A Nanobody Against Avian Profilin

A tyrosine on one strand of avian profilin, the target, offered a binder both an aromatic ring to lean on and a backbone to hydrogen-bond with. Beside it lay a helical surface of mixed polar, charged and hydrophobic side chains.

Target sequence: MIQLQTLLNESLIRTKHVENAAAIAINEREVCASTSGFYVPPENAINLIYAFYKNLLQVRKEGLYFKQKHYKCVRADEHSIYLKNADGGLIVVKTKAFILIAMYRVGMYPSVCVEAVEKLGKTNTCTCVPACQWFTDWLCS

Starting nanobody sequence: DVQLVESGGGLVQPGGSLRLSCAASESDFSDYIMAWYRQGPGEQRELVAVIDDKGDTDYADSVKGRFTISRDNAKNMVYLLMSNLRPEDTAVYYCNRLSYGPWGQGTQVTVSS

Structure prediction before any mutation:
């Protein structure tokens, strides 16, 4: 079994340019995986879902707040939202089933963070890698 | 900048109803997705209901069927009709634009017998 949390650690944290990572299950509207010590408040998870589906224009104009810090928008489209502030950055990638969150801090290379999370987002985490292990086997069958 | 004034809170018995109001001062109010949030004692602030610029709504599972969000773009108002209130609905209720950080004072709702 490969858990989504294992994928976050191996694909993102191990680059040493992602400080924290998490995944939001879009249909369940909840965080389904996060790296050690990283708490994503439920209101933030729902706000990120709405950012992709209903709020892109406002995110481009004004950025957004995540964990009570403001982030300016670098770019945003229906696939990905890149944000930054003085302390680091927040890279958010939407897949069919998940929204992937990767944060980097000052001193980490944003380009490495972006590449890693975009690459992970292209992986079919539900059907090809029995990543549905946090879903029961009957959901993947 | 953002000026949001919540009102209509109060003390109510379980099973009761309240209607919250939110007055916004911004001229482009009709373009924004508006939301109600709440924060109970010792809890994190949570999204309760959302209404987009077209009037489409969505709700937290904990309040579906009991709460109704609405807006009046001519008056720059957002409302939250709360029915069949429960003690766990006790919170300070806040109105805001979705994903915006600055908050108003909120309005206290207390559900107690």
């Amino acid at each position: 079994m490969i858990q989504l949390q294992t994928l976050l650690n191996e694909s993102l944290i191990r680059t040493k340019h992602v400080e924290n990572a998490a995944a939001i299950a879009i249909n369940e509207r909840e965080v389904c995986a996060s790296t050690s010590g990283f708490y994503v408040p439920p209101e933030n998870a729902i706000n990120l879902i709405y950012a992709f589906y209903k709020n892109l224009l406002q995110v481009r104009k004004e950025g957004l707040y995540f964990k009570q810090k403001h982030y300016k928008c670098v770019r945003a489209d229906e696939h990905s939202i890149y944000l930054k502030n003085a302390d680091g950055g927040l890279i958010v990638v939407k897949t069919k089933a998940f929204i992937l969150i990767a944060m980097y801090r000052v001193g980490m290379y944003p380009s490495v963070c972006v590449e890693a999370v975009e690459k992970l987002g292209k992986t079919n985490t539900c059907t090809c890698v029995p990543a549905c292990q946090w879903f029961t086997d009957w959901l993947c069958s | 900048d953002v000026q949001l004034v919540e009102s209509g809170g109060g003390l109510v018995q379980p099973g009761g109803s309240l209607r919250l109001s939110c007055a916004a001062s911004e001229s482009d109010f009709s373009d924004y997705i508006m939301a109600w949030y709440r924060q109970g004692p010792g809890e994190q602030r949570e999204l309760v209901a959302v209404i987009d610029d077209k009037g489409d709504t969505d709700y937290a599972d904990s309040v579906k069927g009991r709460f109704t969000i609405s807006r009046d773009n001519a008056k720059n108002m957002v409302y939250l009709l709360m029915s069949n209130l429960r003690p766990e609905d006790t919170a300070v209720y806040y109105c805001n634009r979705l994903s915006y950080g600055p908050w108003g004072q909120g309005t206290q709702v207390t559900v107690s017998s």

All structures and effects described here were computed, by predicting each complex and evaluating its interface, and none was measured. Residues are numbered sequentially along each chain, without an antibody numbering scheme. Each design changed the running best, initially the starting nanobody.

Design 1 made the change S99I in CDR3, where serine shared a backbone hydrogen bond with target Tyr65. The predicted effect was strongly negative, and the change was dropped. No reliable binding mode emerged, perhaps because a branched side chain did not fit among these neighbours.

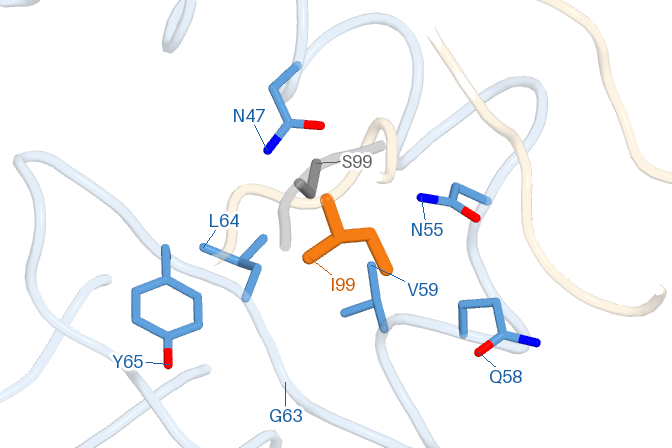
S99I near target Asn55, Leu64 and Tyr65, with the old side chain gray, the new one orange and target residues blue. Throughout, dashed lines are the polar contacts of just the one model drawn; a bond that most other predictions lack is treated as absent in the text.

Design 2 combined I33N in CDR1 with Y100L in CDR3. The isoleucine had rested against target Lys54 and Asn55, and the tyrosine against target Tyr65. The pair was predicted to be advantageous and became the running best. Binder Asn33 hydrogen-bonded to the target's Lys54 backbone, Asn55 and Gln58, while Leu100 lay against target Glu43, Asn44 and Asn47. Binder Asp31 also gained a salt bridge to target Lys61. An amide plausibly suited that polar patch better than a hydrocarbon, although neither change was tested alone.

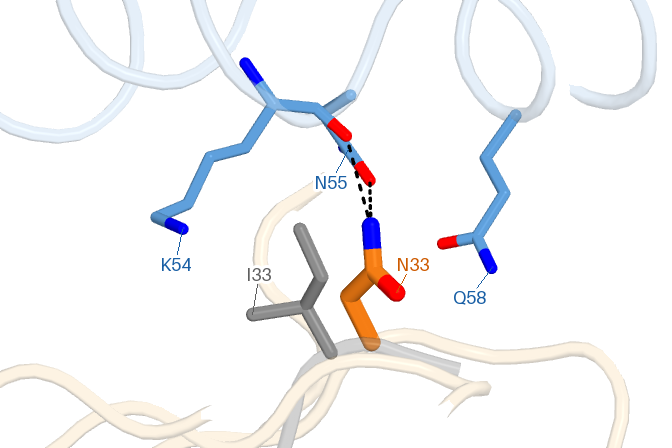
I33N beside target Lys54, Asn55 and Gln58.

Design 3 introduced G101M at a CDR3 glycine that only grazed target Tyr65. It was predicted to be damaging and was set aside. Methionine made no better contact, so it may have cost loop flexibility for nothing in return.

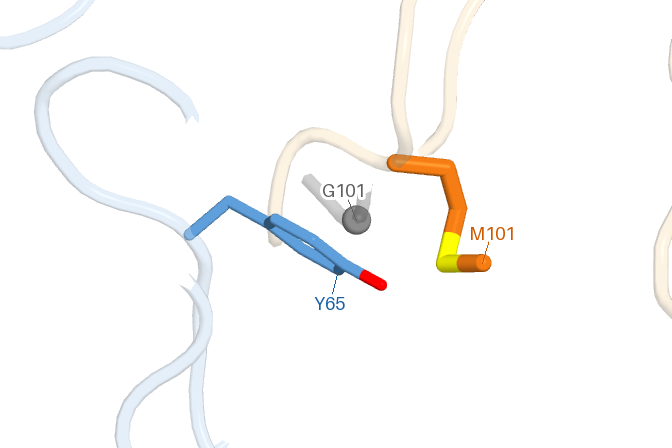
G101M beside target Tyr65.

Design 4 revisited S99I, with the serine now touching target Leu64 as well as bonding to Tyr65. The predicted effect was positive, giving a new running best. Isoleucine kept the backbone bond and nestled against target Gln58, Val59, Glu62 and Leu64, probably outweighing the loss of binder Arg97's salt bridge to target Glu62. The contrast with design 1 showed that its value depended on the changes at binder positions 33 and 100.

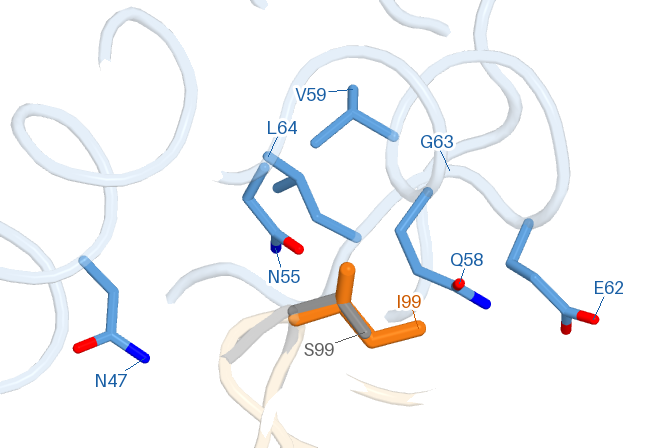
S99I among target Gln58, Val59, Glu62 and Leu64.

Design 5 altered CDR1 with D31N and N33R. The aspartate had paired with target Lys61, and the asparagine had bonded to target Lys54 and Asn55. Predicted to be severely damaging, the changes were discarded. The complex could not be modelled confidently, possibly because an acid was removed and a positive charge added near target lysines.

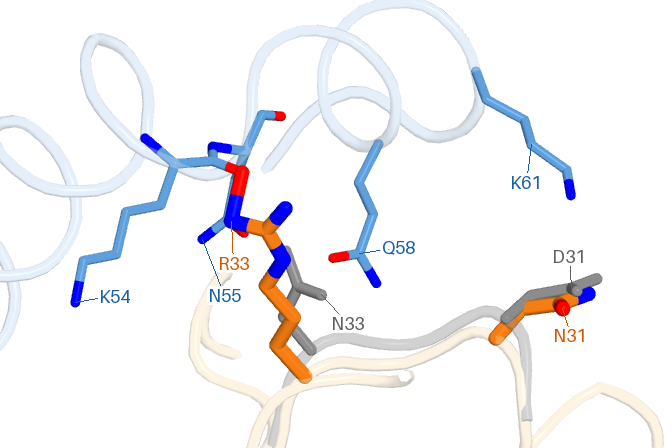
N33R and D31N near target Lys54, Asn55, Gln58 and Lys61.

Design 6 carried L98H and P102W in CDR3. The leucine had touched target Tyr50 and Asn55 and bonded through its backbone to Asn47, while the proline lay on target Tyr65. The predicted effect was strongly negative, and the running best stood. No dependable pose remained. Histidine may have been too polar, or tryptophan too large.

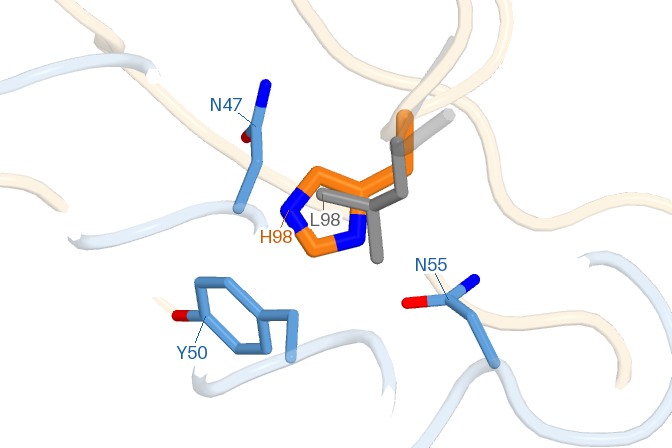
L98H near target Asn47, Tyr50 and Asn55.

Design 7 paired I99G with L100Y. The isoleucine had contacted target Gln58, Val59, Glu62 and Leu64 and bonded to Tyr65, and the leucine had touched target Asn47. This was predicted to be highly damaging and was rejected. The nanobody's placement became uncertain, so contacts could not show which change was responsible.

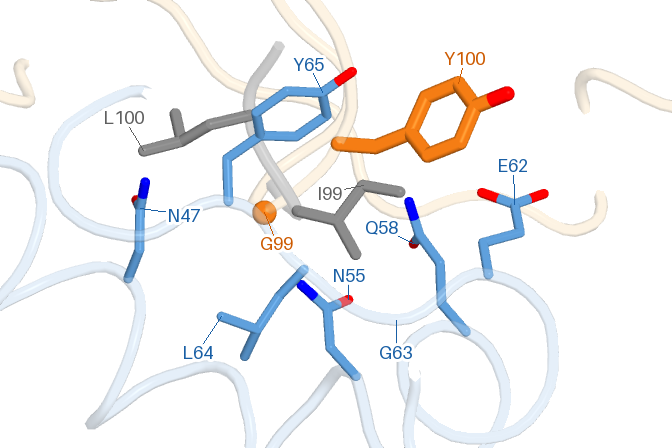
I99G and L100Y near target Asn47, Gln58, Leu64 and Tyr65.

Design 8 replaced the same two residues, with the same contacts, through I99P and L100F. The predicted effect was sharply negative, and neither was kept. No convincing complex formed. Proline lacks a backbone amide hydrogen and might have disrupted pairing with target Tyr65, while phenylalanine might have crowded the loop.

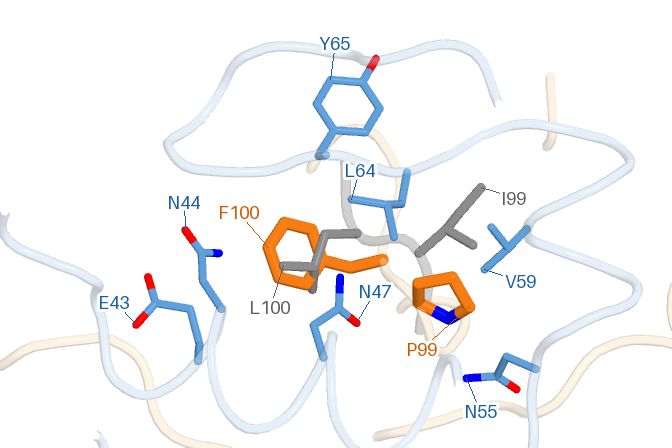
I99P and L100F near target Glu43, Asn47, Leu64 and Tyr65.

Design 9 joined K54D in CDR2 to G101L. The binder's own Lys54 had no lasting target contact, and the glycine just brushed target Tyr65. The combination was predicted to be very damaging and was dropped. It gave no trustworthy pose, consistent with a preference for glycine at 101, though the aspartate may have contributed.

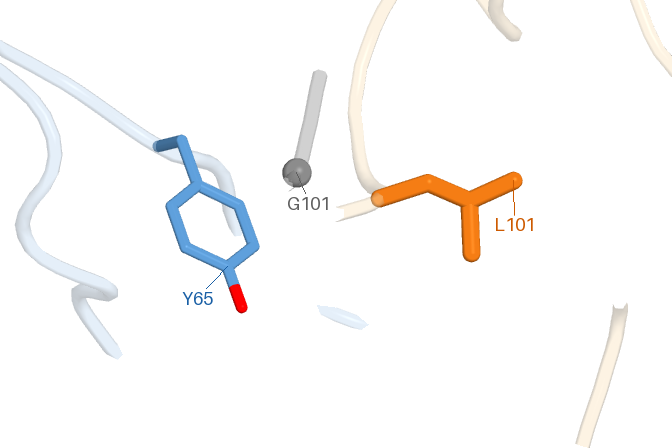
G101L beside target Tyr65.

Design 10 made D58L in CDR2 and L98G. The aspartate had hydrogen-bonded to target Tyr50, and the leucine had contacted that ring along with target Asn47 and Asn55. A large negative effect was predicted, leaving the running best unchanged. The binding mode was unresolved, perhaps because two partners of target Tyr50 disappeared together.

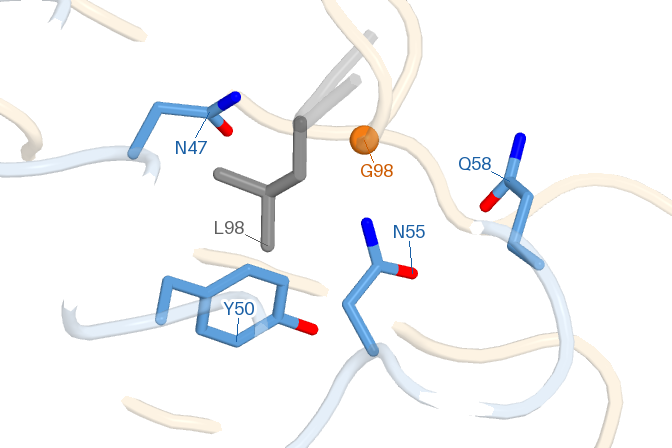
L98G near target Asn47, Tyr50, Asn55 and Gln58.

Design 11 combined Y32P in CDR1 with G101Y. The original tyrosine had leaned on target Gln58 and Glu62, and the glycine had skimmed target Tyr65. The pair was predicted to be strongly damaging and was not retained. Pro32 kept only target Gln58, and binder Leu98 lost target Asn55. Tyr101 did settle against target Tyr65, and binder Arg97 regained its salt bridge, but these gains may have come with strained loops.

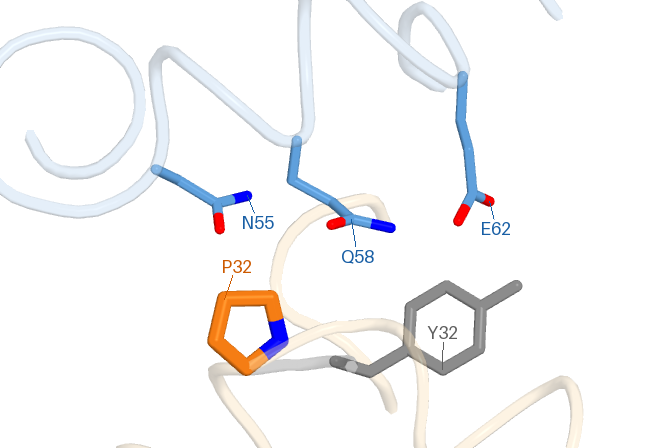
Y32P near target Asn55, Gln58 and Glu62.

Design 12 introduced M34V in CDR1 and K54E in CDR2, where neither residue had steadily touched the target. The predicted effect was positive, and this became the running best. The new residues made no steady contact either, yet binder Arg97 bonded to target Gln58 and Glu62, and Leu100 recovered target Glu43. The benefit was presumably indirect, through loop positioning or overall charge.

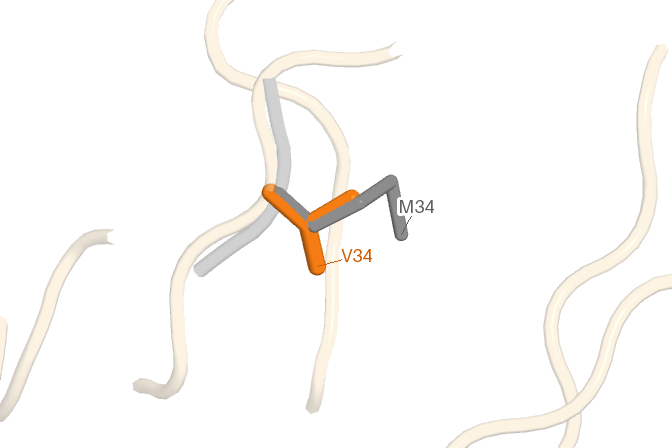
M34V, with no target residue close enough to be drawn.

Design 13 coupled D53P in CDR2 with L100Y. The aspartate had no persistent target partner, whereas the leucine lay against target Glu43, Asn44 and Asn47. The changes were predicted to be severely damaging and were abandoned. No secure pose was found. Proline may have distorted CDR2, or the ring may have fitted poorly beside binder Ile99, as in design 1.

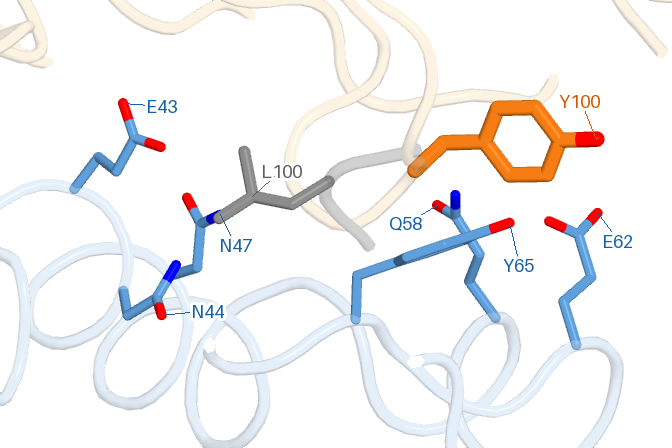
L100Y near target Glu43, Asn44, Asn47 and Tyr65.

Design 14 restored two starting residues with N33I and I99S. The asparagine had bonded to target Lys54 and Asn55, and the isoleucine side chain had touched target Gln58, Glu62 and Leu64. The predicted effect was strongly negative, so the running best stayed. Ile33 merely rested on target Lys54, and Ser99 kept only the backbone bond to target Tyr65. Binder Tyr37 also lost a hydrogen bond to target Asn47. The combined loss of polar bonds and packing probably explained the decline.

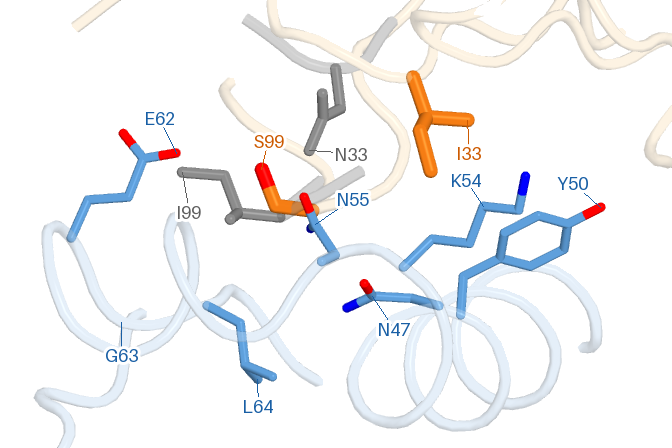
I99S and N33I near target Lys54, Asn55, Glu62 and Leu64.

Design 15 tested I99L alone, at the isoleucine lying against target Gln58, Glu62 and Leu64. It was predicted to be highly damaging and was rejected. The nanobody could not be placed reliably, suggesting that side-chain shape mattered more here than hydrophobicity.

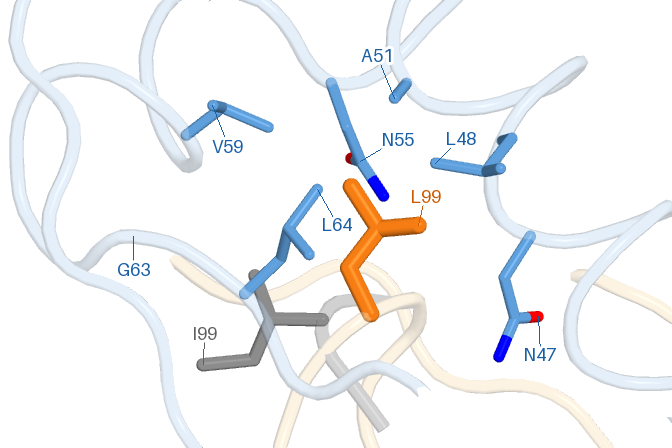
I99L near target Asn47, Leu48, Ala51, Val59 and Leu64.

Design 16 combined D31T with I99G. The aspartate's backbone had bonded to target Gln58, and the isoleucine had contacted target Gln58, Glu62 and Leu64. The pair was predicted to be advantageous and became the running best. Thr31 scarcely reached target Gln58, and Gly99 preserved the backbone bond to target Tyr65. Binder Leu100 moved onto target Gln58 and Val59, and the backbone of Arg97 bonded to target Asn55, although some other contacts were lost. Glycine may have let leucine take over part of isoleucine's role, which tyrosine in design 7 perhaps could not do. The threonine's share remained unknown.

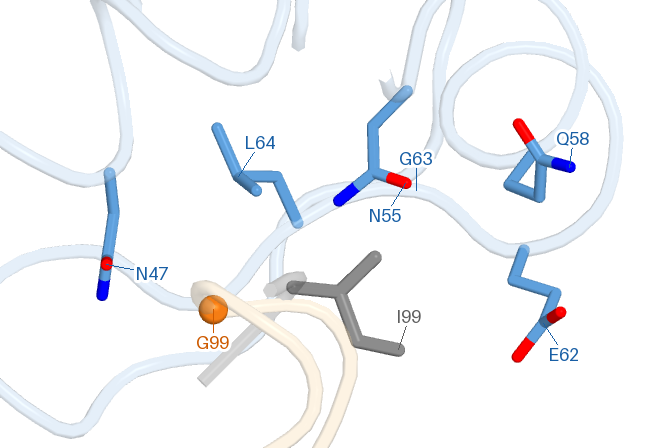
I99G near target Asn55, Gln58, Glu62 and Leu64.

Design 17 made G101P and P102N, where glycine had grazed target Tyr65 and proline had rested on it. The predicted effect was negative, and the pair was dropped. Pro101 took up contact with target Tyr65, but Asn102 had no steady partner, and binder Gly99 and Arg97 lost their backbone bonds to the target. Moving the proline probably reshaped the loop.

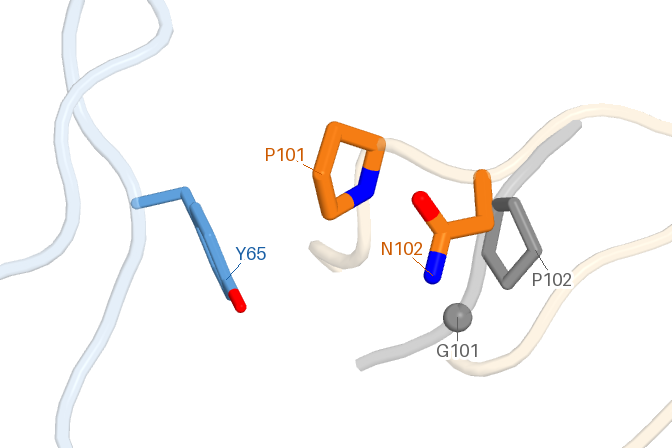
G101P and P102N beside target Tyr65, with the old binder laid onto the new pose.

Design 16 was the best overall, with a confidently modelled interface and a large predicted advantage over the start. It carried D31T, I33N, M34V, K54E, S99G and Y100L.

Final nanobody sequence: DVQLVESGGGLVQPGGSLRLSCAASESDFSTYNVAWYRQGPGEQRELVAVIDDEGDTDYADSVKGRFTISRDNAKNMVYLLMSNLRPEDTAVYYCNRLGLGPWGQGTQVTVSS

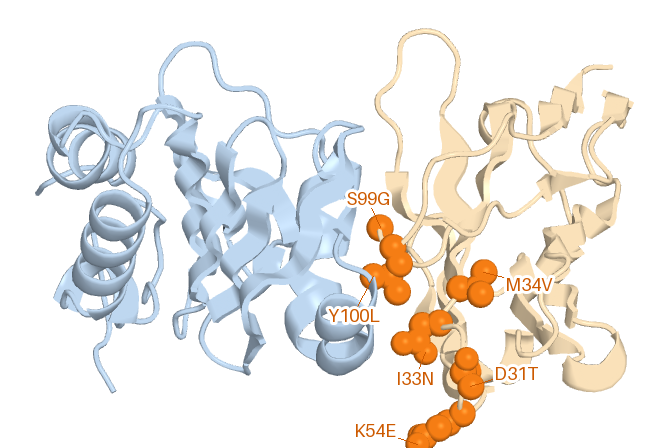
The whole final complex, with the target pale blue, the binder pale orange and side chains that differ from the start as orange spheres.

The predictions favored a binder with an amide at position 33 for target Lys54 and Asn55, and a CDR3 that paired its backbone at 99 with target Tyr65. Glycine or isoleucine served at 99 when leucine occupied 100, followed by a flexible Gly101 and by Pro102 against target Tyr65. Hydrophobic binder residues Leu47, Val50 and Leu98 surrounded target Tyr50, while framework Tyr37, Arg45 and Trp103 met target Glu43. Binder Asp52, Asp58 and Arg97 supplied opposite charges for target Lys54, Arg29 and Glu62, respectively. The predictions disfavored leucine at 99 and methionine at 101. On the weaker evidence of paired changes, they also argued against aromatic rings at 100, other replacements of Gly101, loss of Asn33 or Leu98, and new prolines in the binding loops.